# Designing a minibinder against Paracoccus peptide deformylase

The target is peptide deformylase from Paracoccus, an enzyme that removes the formyl group from newly made proteins.

Target sequence: MADEAAGRDGATRPTLPGLAPGRPRAILLAPDARLLQRCEPAGVLNAPAIREIVADLLASLPPRQGPGIAAPQIGRMYRIFVMAPHLAKGTPVVFIDPEILWRSDETDTRIEHCLSRPDKSCHVTRPVSIRLGWYDLYGRYHAELLEGPRARAAQHLADHLDGRLISET

Starting binder, 87 residues: MSEEEKKEELREAIEEVKEVVREILEKTEDPDDKEILEELLEDVDKNYPIMAKNAEGYTEELRDLIDKYYKTGGDVEVLYEQLVVMF

The site spans target loops bearing Arg64, Gln65, His86, His113 and Ser121, a strand with Arg110 and Ile111, and helical residues including Lys89, Pro149 and Arg150. The binder faces it with helices 2, 3 and 4.

All structures and outcomes here come from computer predictions, and none is measured. Each round mutates the incumbent, the best design so far, and is judged against it.

## Ile36Trp/Phe87Leu

What follows from enlarging a helix 2 side chain and shrinking the binder's last residue? The pair is predicted to be severely deleterious. Ile36 only grazes target Lys89, while Phe87 hydrogen-bonds to target His113 through its backbone. The variant has no reliable placement on the target, so its contacts cannot explain the loss.

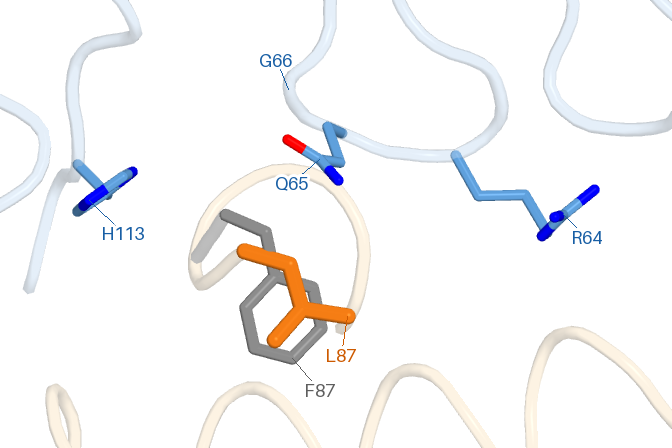
Phe87Leu is shown with the old side chain in gray, the new one in orange, and target Arg64, Gln65, Gly66 and His113 in blue. These views use one predicted model apiece and draw its polar contacts as dashes; the text goes by what most predictions agree on, which may be fewer bonds.

## Glu12Lys/Glu39Asp

How does a charge reversal in helix 1 fare alongside a shorter acid in helix 2? Computed binding goes up, and this becomes the incumbent. Position 12 makes no lasting target contact either way. Glu39 only rests against target Arg64, whereas Asp39 adds salt bridges to Arg64 and Arg8. Binder Tyr80 leaves target His86, but the new charge pairing plausibly outweighs that.

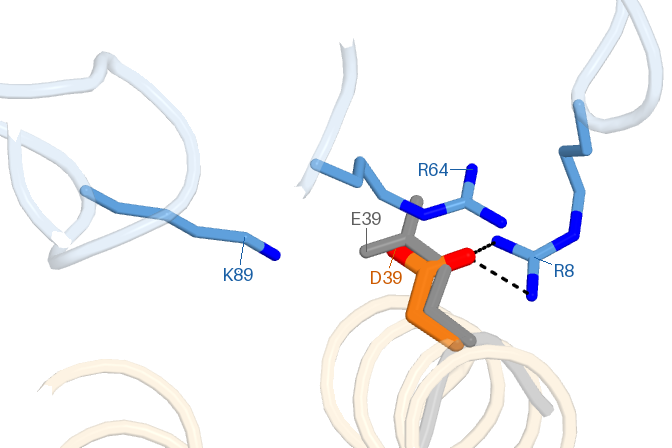
Glu39Asp is shown with target Arg8, Arg64 and Lys89.

## Asp32Glu/Asn54Thr

What if a helix 2 acid lengthens and a loop residue becomes branched? Predicted binding is weaker. Glu32 gives up a marginal contact with target Lys89, and Thr54 hydrogen-bonds to the backbone of target Ser121, already Asn54's partner. Binder Glu61 and Phe87 lose their hydrogen bonds to Ile111 and His113, which may explain the decline.

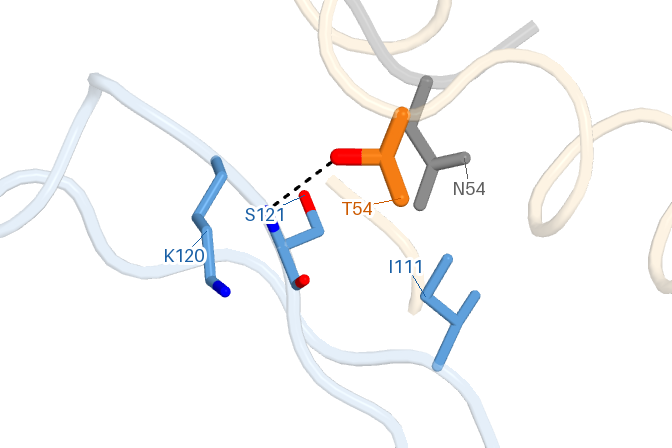
Asn54Thr is shown with target Ile111, Lys120 and Ser121.

## Asn47Phe/Gln82Glu

Does an aromatic ring in helix 2, with an added acid in helix 4, suit the site? The pair is predicted to be beneficial and is carried forward. Asn47 only skims target Arg64 and Gln65, whereas Phe47 lies against Gln65, replacing binder Ile50 there. Glu82 keeps the glutamine's contact with target Pro149. The broad ring may cover the loop better, and the acid may suit the nearby arginines, but neither mutation is tested alone.

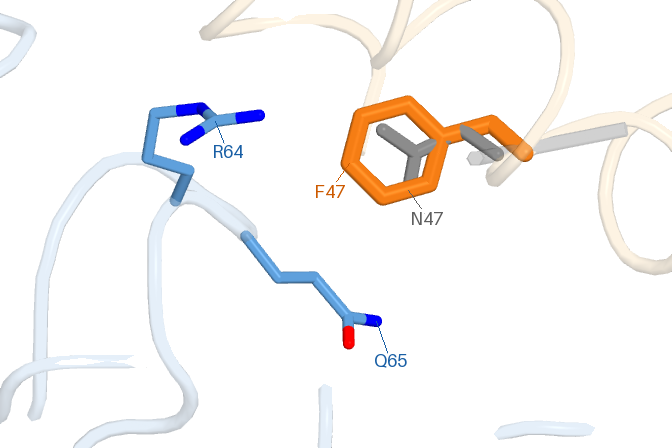
Asn47Phe is shown with target Arg64 and Gln65.

## Phe47Glu/Glu82Ile

What happens when those positions trade character, 47 turning acidic and 82 hydrophobic? Computed binding drops sharply. The incumbent's Phe47 and Glu82 lean on target Gln65 and Pro149, but the variant cannot be placed with confidence, leaving the cause open.

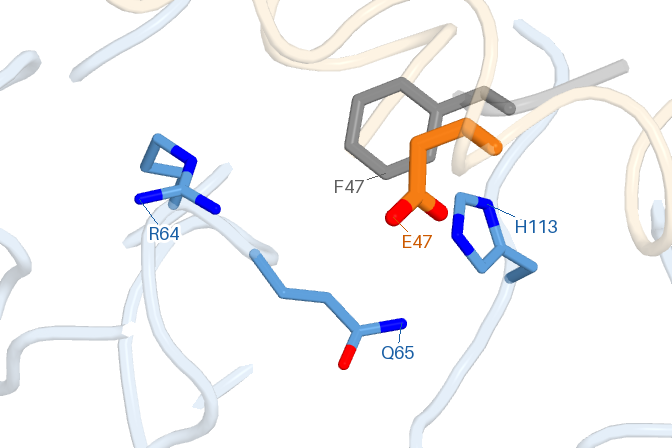
Phe47Glu is shown with target Arg64, Gln65 and His113.

## Asp39Glu/Tyr80Pro

How does the design respond to glutamate at 39 and proline in helix 4? The pair is predicted to be highly damaging. Glu39 still touches target Arg64 but loses the salt bridge, as does binder Glu42. Pro80 gives up tyrosine's contact with target His86 and merely brushes Leu87. Proline lacks a backbone NH, so it may also distort the helix.

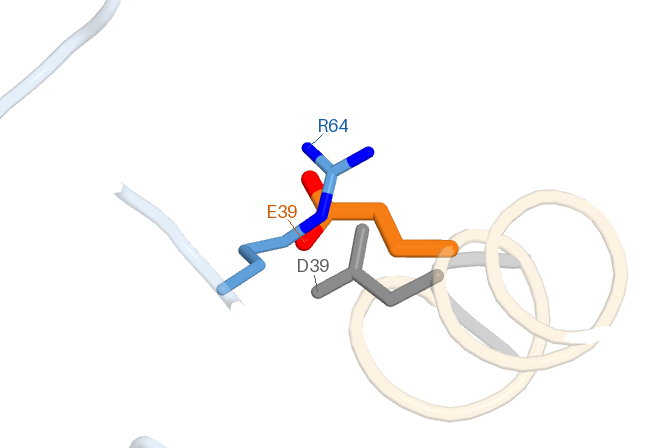
Asp39Glu is shown with target Arg64.

## Asn54Gly/Phe87Val

What is the effect of smaller residues at two loop positions? Predicted binding is much weaker. Gly54 loses the hydrogen bond to target Ser121, and Val87 loses the backbone bond to His113, only skirting that residue, Gln65 and Gly66. Binder Glu81 also loses its salt bridge to Arg150. The phenyl ring may help position the binder's end, though glycine's flexibility could contribute too.

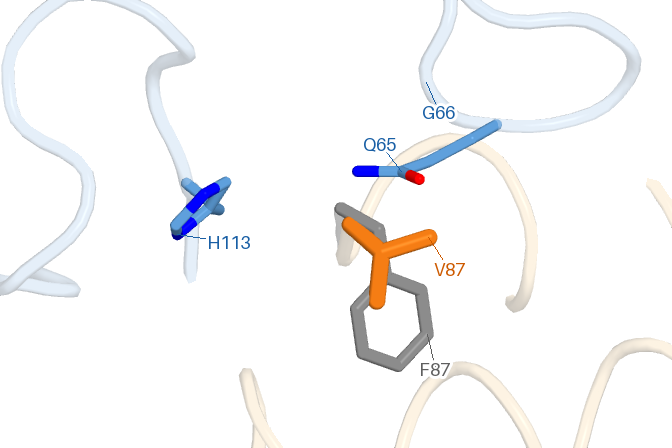
Phe87Val is shown with target Gln65, Gly66 and His113.

## Phe47Ala/Glu61Arg

What comes of removing the ring at 47 and reversing a charge in helix 3? Computed binding falls steeply, and no dependable pose emerges. In the incumbent, Glu61 lies against target Arg110 and Ile111 and hydrogen-bonds to the Ile111 backbone. An arginine here might repel Arg110, while Ala47 offers Gln65 little surface.

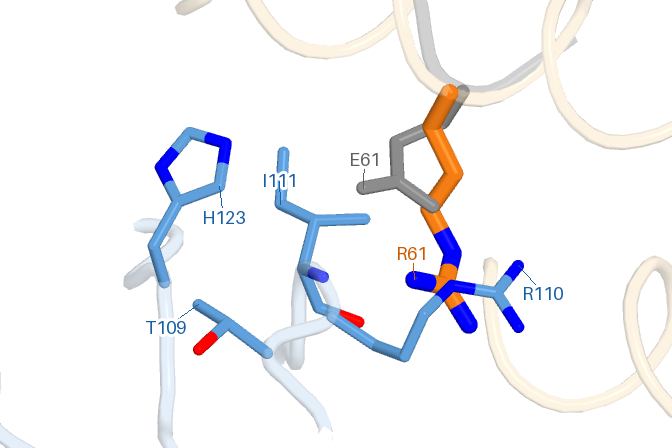
Glu61Arg, laid onto the incumbent's pose, is shown with target Thr109, Arg110, Ile111 and His123.

## Asp43Asn/Glu60Lys

How does the binder fare with two fewer acids, in helices 2 and 3? The pair is predicted to weaken binding greatly. Asn43 stays against target Arg64 but cannot keep aspartate's salt bridge, and binder Glu42 loses its bridge too. Position 60 has no regular target contact before or after, so poorer charge pairing at Arg64 is the likelier cause.

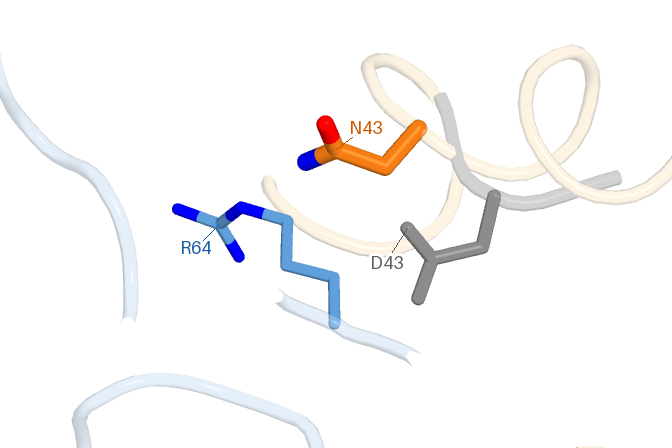
Asp43Asn is shown with target Arg64.

## Lys46Glu/Ile50Arg

What if helix 2 takes an acid at 46 and a base at 50? The result is predicted to be strongly deleterious. Glu46 loses lysine's hydrogen bond to the backbone of target Pro63. Arg50 keeps isoleucine's contact with His113 and adds a hydrogen bond. However, helix 4 loses contacts with target His86 and Arg150, suggesting that the binder shifts.

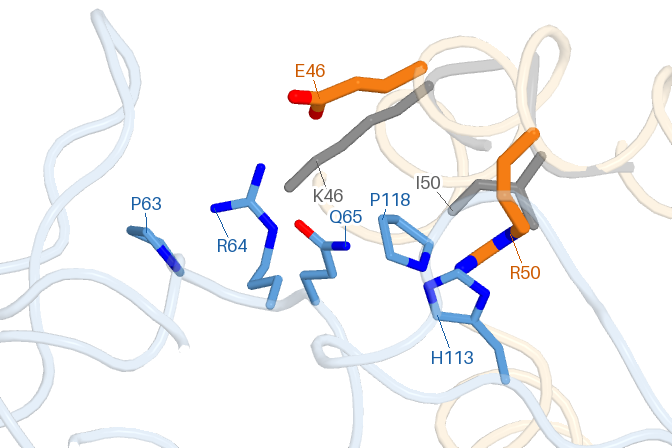
Lys46Glu/Ile50Arg is shown with target Pro63, Arg64, Gln65, His113 and Pro118.

## Asp43Lys/Glu82Asp

Where does a charge reversal at 43, with a shorter acid at 82, lead? Predicted binding is far weaker. Lys43 loses the salt bridge and hardly meets target Arg64, as expected for like charges. Asp82 scarcely reaches target Pro149, perhaps because it is one methylene shorter.

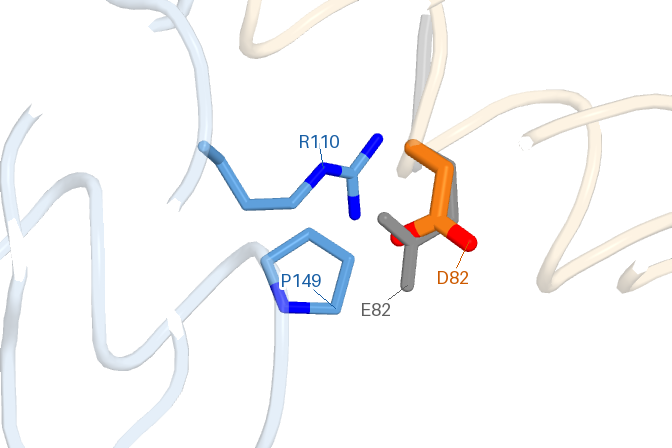
Glu82Asp is shown with target Arg110 and Pro149.

## Ile50Leu/Lys68Val

What do an isomer swap in helix 2 and a lysine's removal from helix 3 achieve? Computed binding goes down. Leu50 keeps the contact with target His113, and Val68 removes a positive charge near target Arg110, which should help. Binder Glu61 does lose its hydrogen bond to Ile111, but the local contacts do not explain the result.

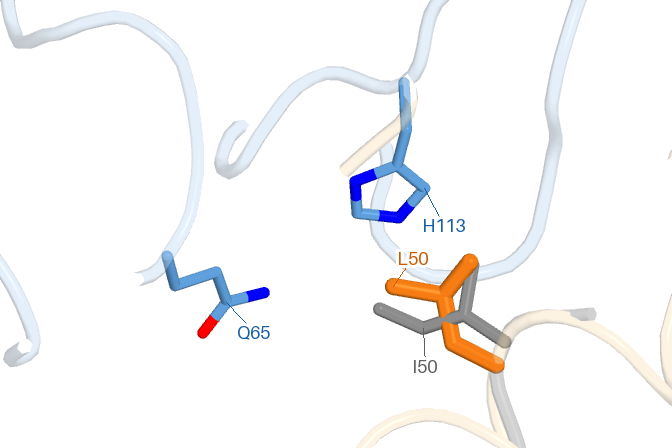
Ile50Leu is shown with target Gln65 and His113.

## Ile50Pro/Glu82Tyr

How do proline in helix 2 and tyrosine in helix 4 perform? They are predicted to be very damaging, and the binder's position becomes uncertain. The original residues rest on target His113 and Pro149. Proline could disrupt its helix and tyrosine could crowd Pro149, but both explanations are conjecture.

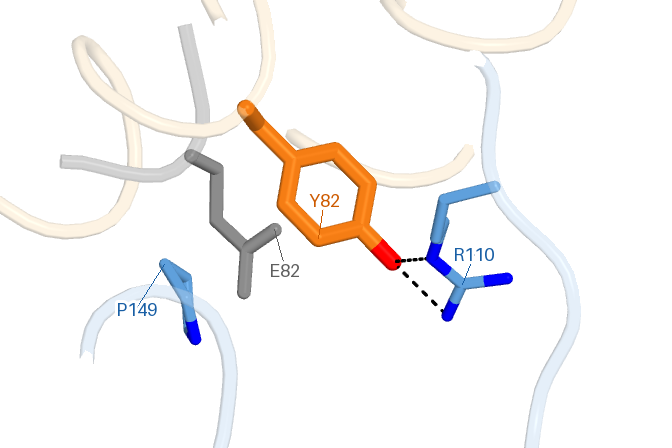
Glu82Tyr is shown with target Arg110 and Pro149.

## Asp43Trp/Glu61Met

What happens when two acids become hydrophobic? Computed binding declines drastically, with no trustworthy pose. Neither replacement can offer a negative charge to target Arg64 or Arg110, the neighbors of Asp43 and Glu61, which may account for the loss.

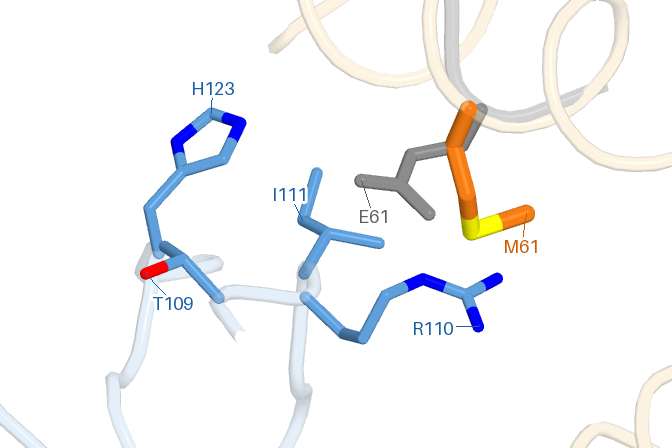
Glu61Met, laid onto the incumbent's pose, is shown with target Thr109, Arg110, Ile111 and His123.

## Asn54Asp/Leu83Tyr

What results from an acid in the loop at 54 and a ring in helix 4? The pair is predicted to be advantageous and becomes the incumbent. Asp54 gives up the hydrogen bond to target Ser121 and only grazes Ile111 and His123, while neither residue at 83 holds a target contact. Elsewhere, binder Asp32 settles against target Ala88 and Lys89, and Asp33 forms a salt bridge with Lys89. The benefit may therefore come indirectly, through a change in how the binder sits.

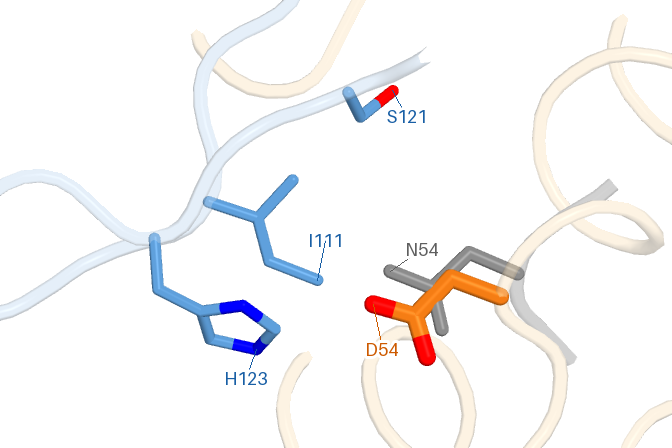
Asn54Asp is shown with target Ile111, Ser121 and His123.

## Glu38Asp/Phe87Tyr

How does a shorter acid in helix 2 combine with a hydroxyl on the terminal ring? Predicted binding is much weaker. Position 38 has no persistent target contact in either form. The backbone of Phe87 now hydrogen-bonds to target Gln65, whereas Tyr87 only brushes Gln65, Gly66 and His113. Binder Asp32 also leaves Ala88 and Lys89, suggesting that the hydroxyl may unsettle the fit.

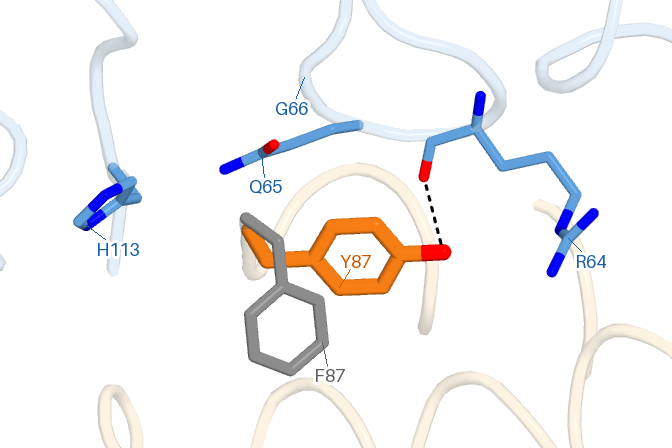
Phe87Tyr is shown with target Arg64, Gln65, Gly66 and His113.

## The resulting design

The best design carries Glu12Lys/Glu39Asp/Asn47Phe/Asn54Asp/Gln82Glu/Leu83Tyr. Its predicted binding is far stronger than the starting binder's, and its interface is modelled with confidence.

Final sequence: MSEEEKKEELRKAIEEVKEVVREILEKTEDPDDKEILEDLLEDVDKFYPIMAKDAEGYTEELRDLIDKYYKTGGDVEVLYEEYVVMF

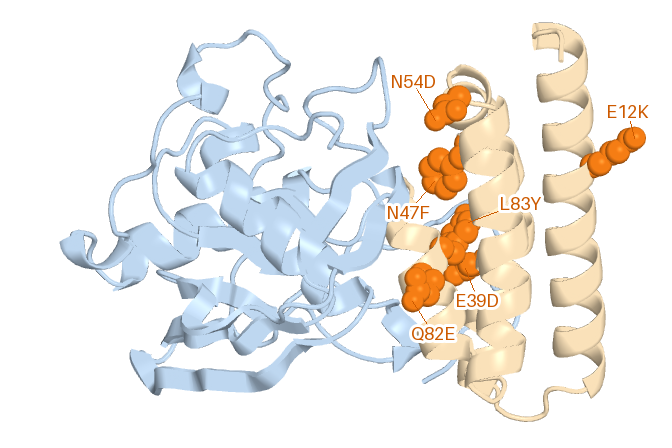
The final complex is shown with the target in pale blue, the binder in pale orange, and side chains that differ from the start as orange spheres.

## What this target wants

The predictions favor acids facing the target's basic residues. Binder Asp39, Glu42 and Asp43 pair with Arg64, Asp30 and Asp33 with Lys89, and Glu77 and Glu81 with Arg150. Glu61 lies against Arg110 and hydrogen-bonds to the Ile111 backbone. Length appears to matter too, with aspartate favored at 39 and glutamate at 82.

Among these charges, the favored design places Phe47 on target Gln65, Ile50 on His113, Tyr58 on Ile111 and Ser121, Tyr80 on His86, and Val85 on Pro149 and Arg152. Phenylalanine is preferred at 87, where every variant carrying leucine, valine or tyrosine fares much worse. A hydrogen bond from position 54 appears dispensable.

The predictions argue against removing the acids at 43 or 61, stripping the ring from 47, or putting proline in the interface helices. Because every round changes two residues, these preferences for individual positions remain inferences.